Student: The target is KHG-KDPG bifunctional aldolase from Gloeobacterales: MSHALCHRFIEHRLLAIVRADSAPAALAIGRAVVTGGFRLVEVTLTTPGAEQVVGELRGSGGEVLVGCGTVLTPEAARRAIGWGAHFVVSPHTDPEIIATAHQLGALAIGGALTPNEIVAAWQAGADLIKVFPVAQVGGLAYLKALRGPFPDLPLLPTGGIGEDDYLDYLAAGATAVGVGQALAPQGEVREGRWGTVAGRASDWVMRLAEGNGCLVPGERR

The starting binder is a nanobody: QVQLQESGGGLVQAGGSLRLSCAASGSDFSTKNMGWYRQAPGKEREFVAAITDSVFTEYRDSVKGRFTISRDNAKNTVYLQMNSLKPEDTAVYYCAALPRSGEHTKGYWGQGTQVTVSS

Structure prediction before any mutation:
Amino acid sequence: MSHALCHRFIEHRLLAIVRADSAPAALAIGRAVVTGGFRLVEVTLTTPGAEQVVGELRGSGGEVLVGCGTVLTPEAARRAIGWGAHFVVSPHTDPEIIATAHQLGALAIGGALTPNEIVAAWQAGADLIKVFPVAQVGGLAYLKALRGPFPDLPLLPTGGIGEDDYLDYLAAGATAVGVGQALAPQGEVREGRWGTVAGRASDWVMRLAEGNGCLVPGERR
Amino acid sequence: QVQLQESGGGLVQAGGSLRLSCAASGSDFSTKNMGWYRQAPGKEREFVAAITDSVFTEYRDSVKGRFTISRDNAKNTVYLQMNSLKPEDTAVYYCAALPRSGEHTKGYWGQGTQVTVSS
């Protein structure tokens, strides 16, 4: 199970991070990005009604993977997985969260920023390593620097990635990218502009599909 | 590989209606999200509407309430019913088989059909 789920991140490469002020808004964002072609969706635990949102996005059909983000404790991981989340995402690395997720049959994405933290996350068993918040430490140049010592680790740069650079992160060797506000800006969410969000998601998916993204490390071999 | 052929475009007066059709060839039509894009002269291609395999729909704000996307999986066809047409809707309309993220999509666009709305 976890092997097949890991392949979905390598295959789809785009993770939509949904944070909203209400369950109806979060669900609408998630459905909009899935309509546009996203297949990896993370609902933050800071979103009210995250349980309902996870359950409904799981039931939307297709091969969509739904996870929970901002998972700060093993108990939160147990709750999220109990709701049906396929994966959990933490902004930090806690080996106990990772172990809990694996015991329950889910993927664990561990957060890290520095080389020591990246190695610690990998050694703790993280399935992917969320490099967060990447923009604040140099963005694309930082990822390129990390790829020197870590050519094959599954890195998920997150934080500040948008329309102008998501393809550059993938070309520079990101396994996948985490995108949030740039995909569903708060102004559009407040005004209920779900078609605008879906169209942006579709545009990003199509640009990636036209061969503008980088090959995932190891797939060339 | 999916091949897409649009039809149903033409010249219509403002306030009129047109129905675009897109015939798809390919064994996996029923599992694909389908959509319509349009491009007016001198402008970038823009999203119009999409429909998922689960028949959820999304529309560009400027067409919501006037345009309806639908699909008939038995006929491998997607439709765009366009009502209350405005001169601003004048464009070449392209059918698209919308990829899942990470798919390669060479050949996922149709050739387009012209819609012209006179004032």
């Amino acid at each position: 199970m976890s092997h097949a789920l890991c392949h979905r991140f390598i295959e789809h490469r785009l993770l939509a991070i949904v944070r909203a002020d209400s369950a109806p808004a979060a669900l609408a964002i998630g459905r909009a990005v899935v309509t546009g072609g996203f297949r990896l969706v993370e609902v933050t635990l800071t979103t009210p009604g995250a349980e309902q949102v996870v359950g409904e996005l799981r039931g939307s059909g297709g091969e969509v993977l739904v996870g929970c983000g901002t998972v700060l404790t093993p108990e939160a991981a147990r709750r999220a997985i109990g709701w049906g989340a396929h994966f959990v995402v933490s902004p930090h690395t806690d080996p106990e969260i990772i172990a809990t997720a694996h015991q329950l049959g889910a993927l664990a994405i561990g957060g890290a920023l520095t080389p020591n933290e990246i190695v610690a996350a990998w050694q703790a068993g993280a399935d992917l390593i969320k490099v967060f918040p990447v923009a604040q430490v140099g963005g694309l140049a930082y990822l390129k620097a990390l790829r020197g010592p870590f050519p094959d680790l599954p890195l998920l740069p997150t934080g500040g990635i948008g329309e102008d650079d998501y393809l550059d992160y993938l070309a520079a060797g990101a396994t996948a990218v985490g995108v949030g506000q740039a995909l569903a800006p708060q102004g559009e969410v407040r005004e209920g502009r779900w078609g605008t969000v879906a169209g942006r998601a579709s545009d990003w998916v199509m640009r990636l599909a036209e061969g503008n993204g980088c090959l995932v490390p190891g797939e060339r071999r | 590989q999916v091949q897409l052929q649009e039809s149903g475009g033409g010249l219509v007066q403002a306030g009129g209606s047109l129905r675009l059709s897109c015939a798809a060839s390919g064994s996996d039509f029923s599992t694909k999200n389908m959509g319509w894009y349009r491009q007016a002269p001198g402008k970038e291609r823009e999203f119009v509407a999409a429909i998922t395999d689960s028949v959820f729909t999304e529309y560009r704000d400027s067409v919501k309430g006037r345009f309806t996307i639908s699909r008939d999986n038995a006929k491998n066809t997607v439709y765009l019913q366009m009502n209350s047409l405005k001169p601003e809707d004048t464009a070449v309309y392209y059918c698209a088989a919308l990829p899942r993220s990470g798919e390669h999509t060479k050949g996922y666009w149709g050739q387009g059909t012209q819609v012209t709305v006179s004032s």

With each chain numbered sequentially, where do they meet?

Tutor: The nanobody spans the target helices carrying T35 and A198 to A209, plus nearby loops. Its CDR1 and CDR2 sit around target T35, while CDR3 reaches target H12, R39 and M206. Its framework also takes part, with Y37 hydrogen bonding to target S202 and D203. All structures and binding effects here are predictions, and experiments might show something different.

Student: What does F56→L/R100→Y/T105→I do to the nanobody?

Tutor: Predicted binding is stronger, making this the best design so far. In CDR2, L56 keeps the contact with target R31 and adds target S60. In CDR3, Y100 still lies against target R39 but gives up arginine's salt bridge to target E63, while position 105 trades a glancing contact with target A209 for others with E11 and C214. Removing a positive charge beside target R39 may help, but no substitution can be credited individually.

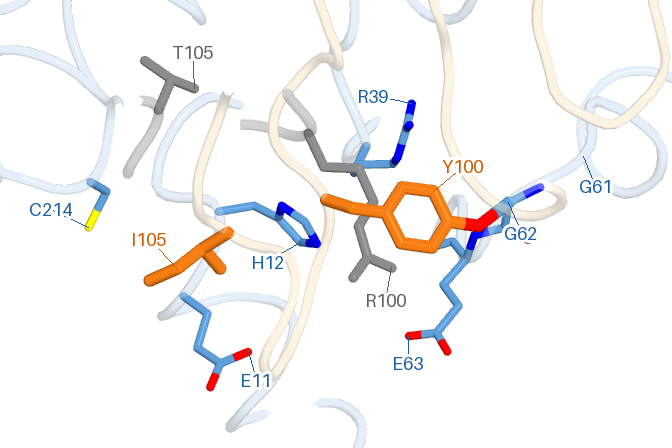
R100→Y and T105→I near target E11, R39, E63 and C214, with old side chains gray, new ones orange and target residues blue. Each close-up shows one of several predicted models, with close polar atoms joined by dashes; the description keeps to bonds found in a majority of the models.

Student: And adding N33→L/L56→R?

Tutor: That is expected to reduce affinity sharply. N33 in CDR1 hydrogen bonds to target R39 and the backbone of V34 and T35, whereas leucine only rests against T35. Binder R56 replaces leucine's packing with a positive charge near target R31. Either lost hydrogen bonds or repulsion could be responsible.

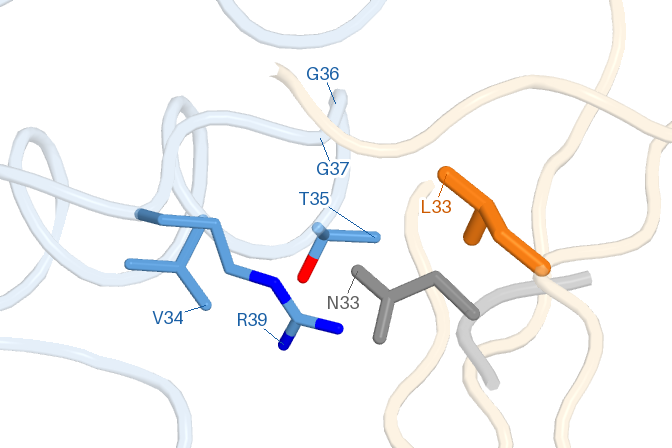
N33→L beside target V34, T35 and R39.

Student: What about D53→G alone?

Tutor: Predicted binding is much weaker. This CDR2 aspartate only grazes the target's S60 to G62 stretch, and glycine makes no lasting contact. Some packing even appears elsewhere, so contacts don't explain the loss. Glycine may make the loop too flexible.

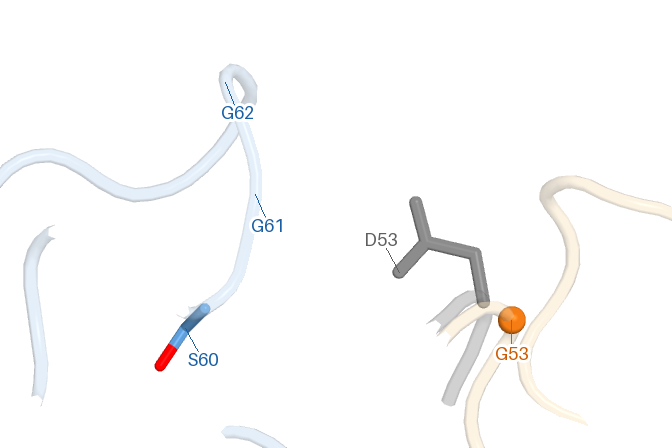
D53→G beside target S60, G61 and G62.

Student: How does D53→L/Y100→K/G107→Y fare?

Tutor: It is predicted to be very damaging, and the mutant cannot be reliably placed on the target. Beforehand, G107 in CDR3 pairs its backbone with target C214 and V216, an arrangement a bulky ring might disturb. The binder also loses D53 and puts a positive charge where Y100 meets target R39, so the cause is unresolved.

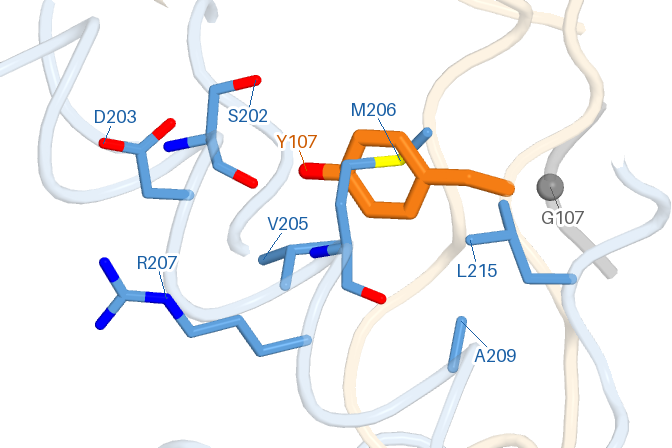
G107→Y overlaid on the earlier pose, near target V205, M206 and A209.

Student: What happens with K32→L/N33→T?

Tutor: This pair is expected to enhance affinity, and both substitutions carry forward. Binder position 32 has no stable target contact either way. T33 keeps the hydrogen bond to target R39 but drops those to the backbone of V34 and T35. A compact polar side chain may fit better here, though this mutant cannot separate the two changes.

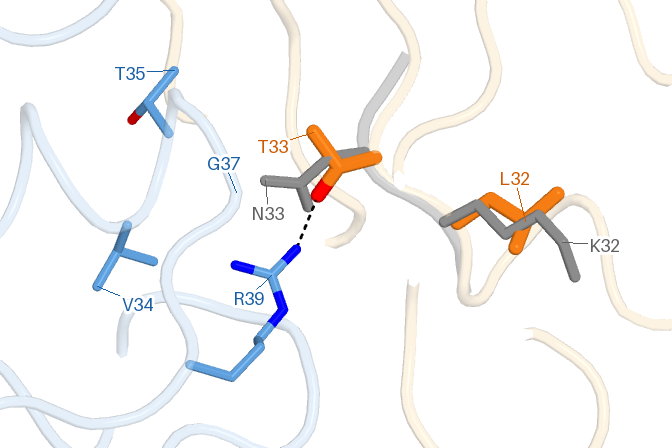
K32→L and N33→T with target V34, T35 and R39.

Student: And D53→E/L98→E on that background?

Tutor: Predicted binding is far weaker, with no dependable bound arrangement. In the best design so far, D53 touches target G61 and hydrogen bonds to the backbone of G62, while L98 in CDR3 nestles against target G36 and M206. Glutamate may be too long for the first spot and too polar for the second.

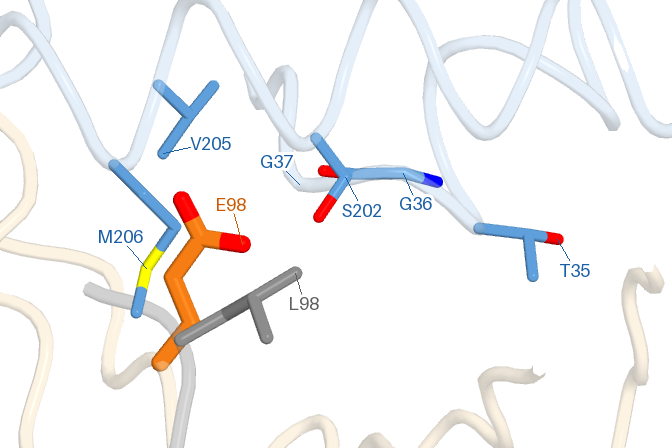
L98→E overlaid on the earlier pose, near target G36, V205 and M206.

Student: What does D53→H/S101→N give?

Tutor: A large drop in expected affinity. Binder H53 loses aspartate's hydrogen bond and merely brushes target S60 and G61. In CDR3, S101 lies against target H12 and hydrogen bonds to target E63, whereas asparagine only skims target R8, E11 and H12. Both replacements are polar, so length and geometry probably matter too.

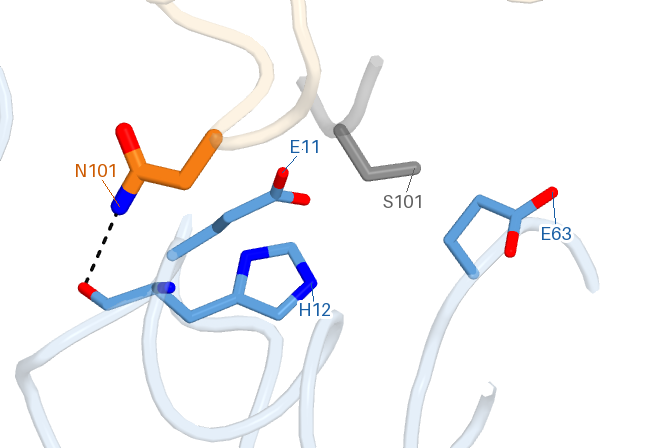
S101→N beside target E11, H12 and E63.

Student: Suppose T33→N restores the asparagine?

Tutor: Predicted binding is weaker. Threonine's hydrogen bond to target R39 gives way to faint contacts with target V34 and R39. Elsewhere, CDR3 loses contacts with target C214 and V216, although binder R45 and W109 gain polar contacts with target E210. Since binder L32 is unchanged, this isolates a preference for threonine, which stays.

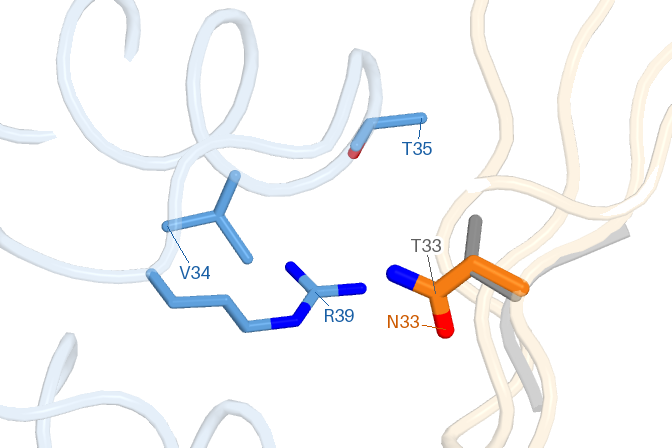
T33→N beside target V34, T35 and R39.

Student: How about Y100→F?

Tutor: It is predicted to be tolerated, with essentially no change. Here binder Y100 lies against target G62 and E63 and hydrogen bonds to the latter's backbone, while phenylalanine just grazes target H12. Those contacts and the hydroxyl seem dispensable in this setting, but with no gain, tyrosine is kept.

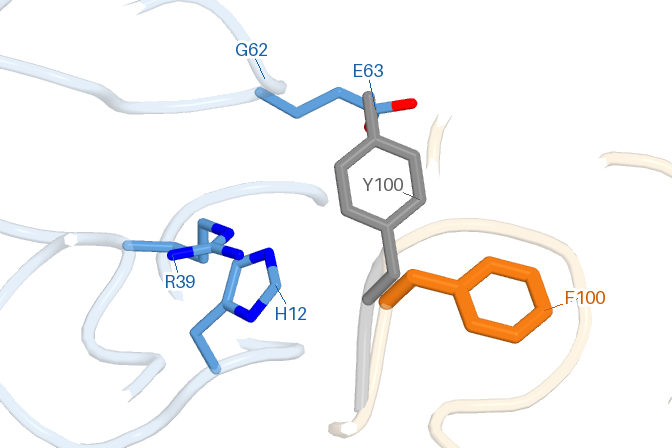
Y100→F among target H12, R39, G62 and E63.

Student: What follows from L56→S/E58→R/G102→E?

Tutor: Affinity is expected to fall steeply, and no trustworthy pose emerges. E58 in CDR2 normally fits against target T35, W194 and A198 and hydrogen bonds to the backbone of G195. A longer, oppositely charged arginine may not fit. However, serine could also forfeit L56's packing on target R31 and S60, and E102 puts an acid where the binder's backbone bonds to target E11.

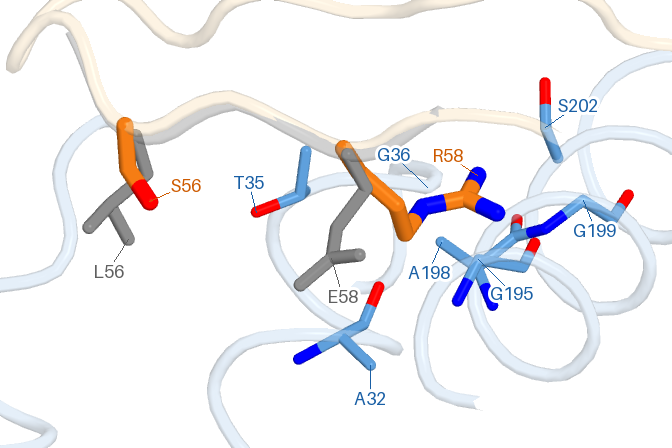
E58→R and L56→S overlaid on the earlier pose, near target T35, G195 and A198.

Student: And A50→Y/L98→Q/Y100→S?

Tutor: That is predicted to be severely damaging, again leaving the placement uncertain. A50 in CDR2 lightly touches target T35, where tyrosine may lack room. Glutamine makes the side chain facing target G36 and M206 polar, and serine removes the ring beside target G62 and E63. Any of these could contribute.

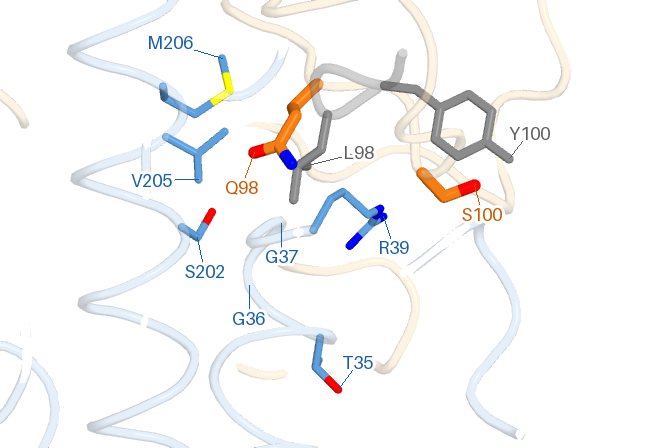
L98→Q and Y100→S near target G36, R39 and M206.

Student: What does Y59→T do?

Tutor: It is predicted to be advantageous and joins the best design so far. Either residue at this CDR2 position makes only marginal contact with target G195. Nearby, though, binder D61 gains packing against target R193 and G195 and a hydrogen bond to the G195 backbone. The smaller side chain may help indirectly by letting that neighbor settle.

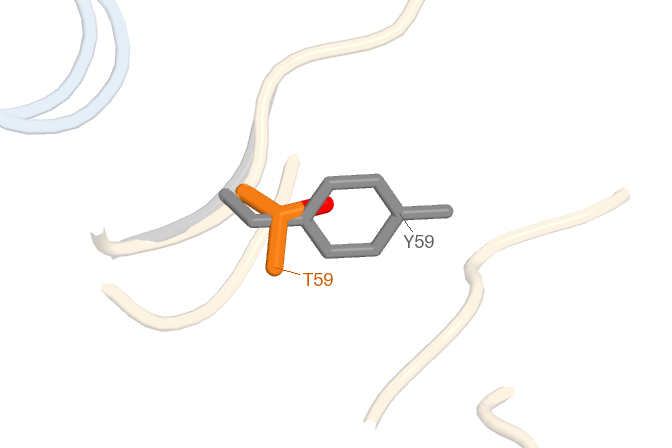
Y59→T, with no target residue close enough to be drawn.

Student: What about L98→E by itself?

Tutor: Predicted binding is much weaker, and the complex has no convincing pose. Leucine sits against target G36 and M206, a largely nonpolar surface where burying a charge is probably costly. This substitution could suffice to explain the earlier D53→E/L98→E result, though that doesn't make D53→E harmless.

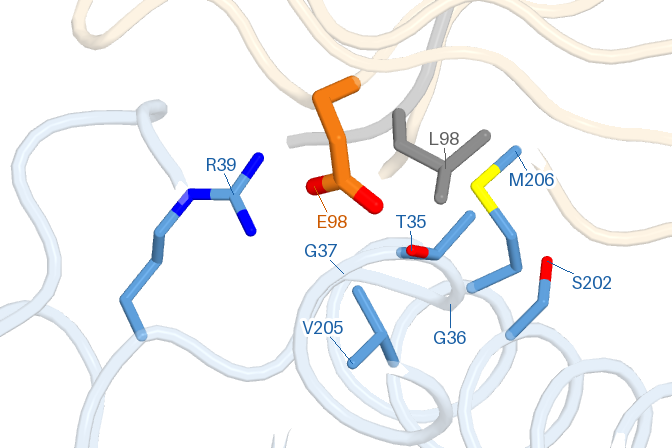
L98→E overlaid on the earlier pose, with target G36, S202 and M206.

Student: And its neighbor, P99→D?

Tutor: This is expected to enhance affinity, so it is kept. Proline touches target V205 and M206, while aspartate has no persistent partner. Around it, binder L98 shifts from target G36 to V205, and Y100 gains target H12 and a hydrogen bond to the backbone of G37. Binder D53 and G102 lose contacts with target G61 and E11, respectively. Removing proline's constraint may let CDR3 seat better overall.

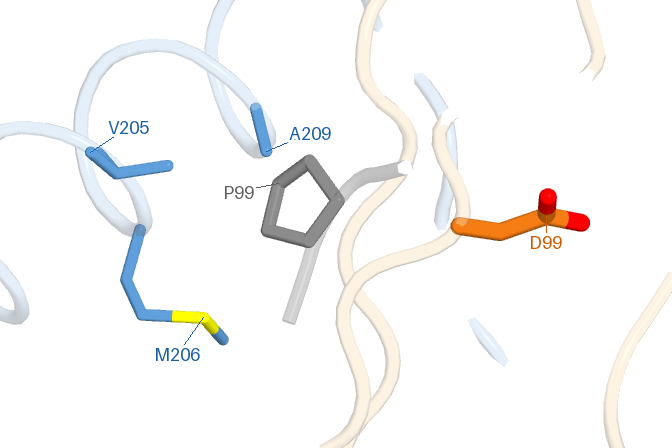
P99→D near target V205, M206 and A209.

Student: How does H104→L/Y108→R turn out?

Tutor: It is predicted to be highly damaging, with no reliable placement. Beforehand, these CDR3 residues make only light contacts, H104 with target I10 and E11, and Y108 with target M206. That doesn't explain so large a loss, though they might support the loop's shape.

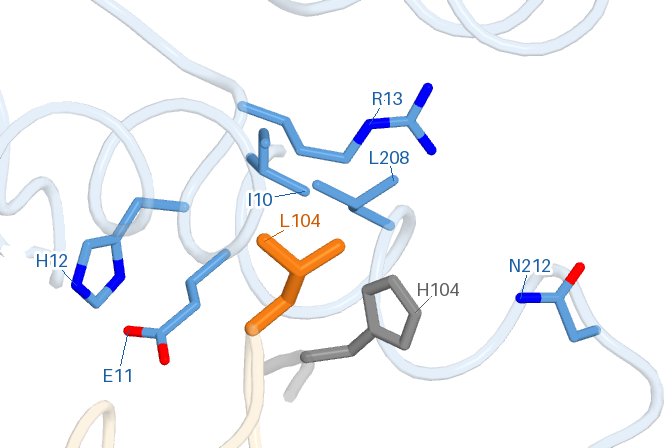
H104→L near target I10, E11 and H12.

Student: What about T33→E/L56→Q/Y100→S?

Tutor: Predicted binding is far weaker. The nanobody shifts, and none of the new side chains holds a target contact. Gone are T33's bond to target R39, L56's contact with target S60, and Y100's hold on target H12, G37 and R39. Binder F47, A50 and L98 lose packing too. The damage cannot be assigned to one substitution.

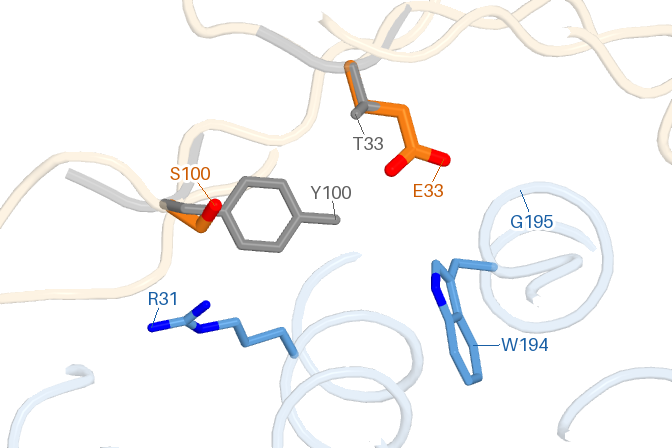
Y100→S and T33→E, with the old binder overlaid on the new pose and target R31, W194 and G195 drawn.

Student: Which design is best overall?

Tutor: The one carrying K32→L/N33→T/F56→L/Y59→T/P99→D/R100→Y/T105→I. Its predicted binding is much stronger than the starting nanobody's, and its interface is modelled with confidence. Its sequence is: QVQLQESGGGLVQAGGSLRLSCAASGSDFSTLTMGWYRQAPGKEREFVAAITDSVLTETRDSVKGRFTISRDNAKNTVYLQMNSLKPEDTAVYYCAALDYSGEHIKGYWGQGTQVTVSS

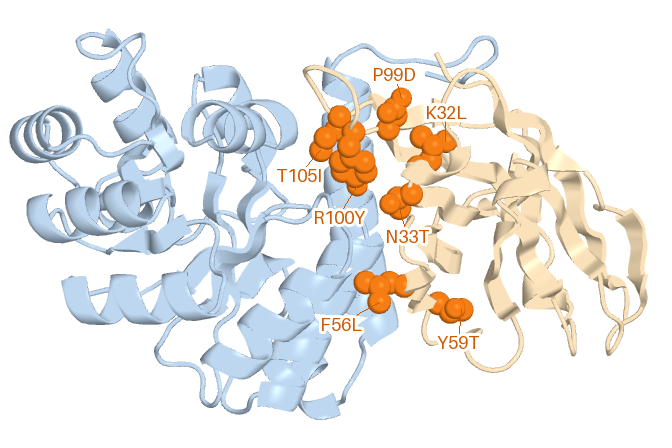
The final complex, with the target pale blue, the binder pale orange and side chains that differ from the start as orange spheres.

Student: So what does this target want from a binder?

Tutor: The predictions favor nonpolar cover for the target's V205 and M206 patch, supplied by binder L98 with A96, I105 and W109. Along the same helix, binder F47 provides packing and Y37 hydrogen bonds, while the acidic E58 and D61 engage the backbone around target G195. Near target R39, they favor threonine at binder position 33 and are compatible with an aromatic ring at 100. They also prefer binder D53, T59 and D99, possibly for their effects on loop shape.

They argue most directly against glutamate at binder position 98, glycine at 53 and, less strongly, asparagine at 33. Combined mutants add caution about arginine at 56 or 58, serine at 100, bulk at 50 or 107, and replacing H104 and Y108 together.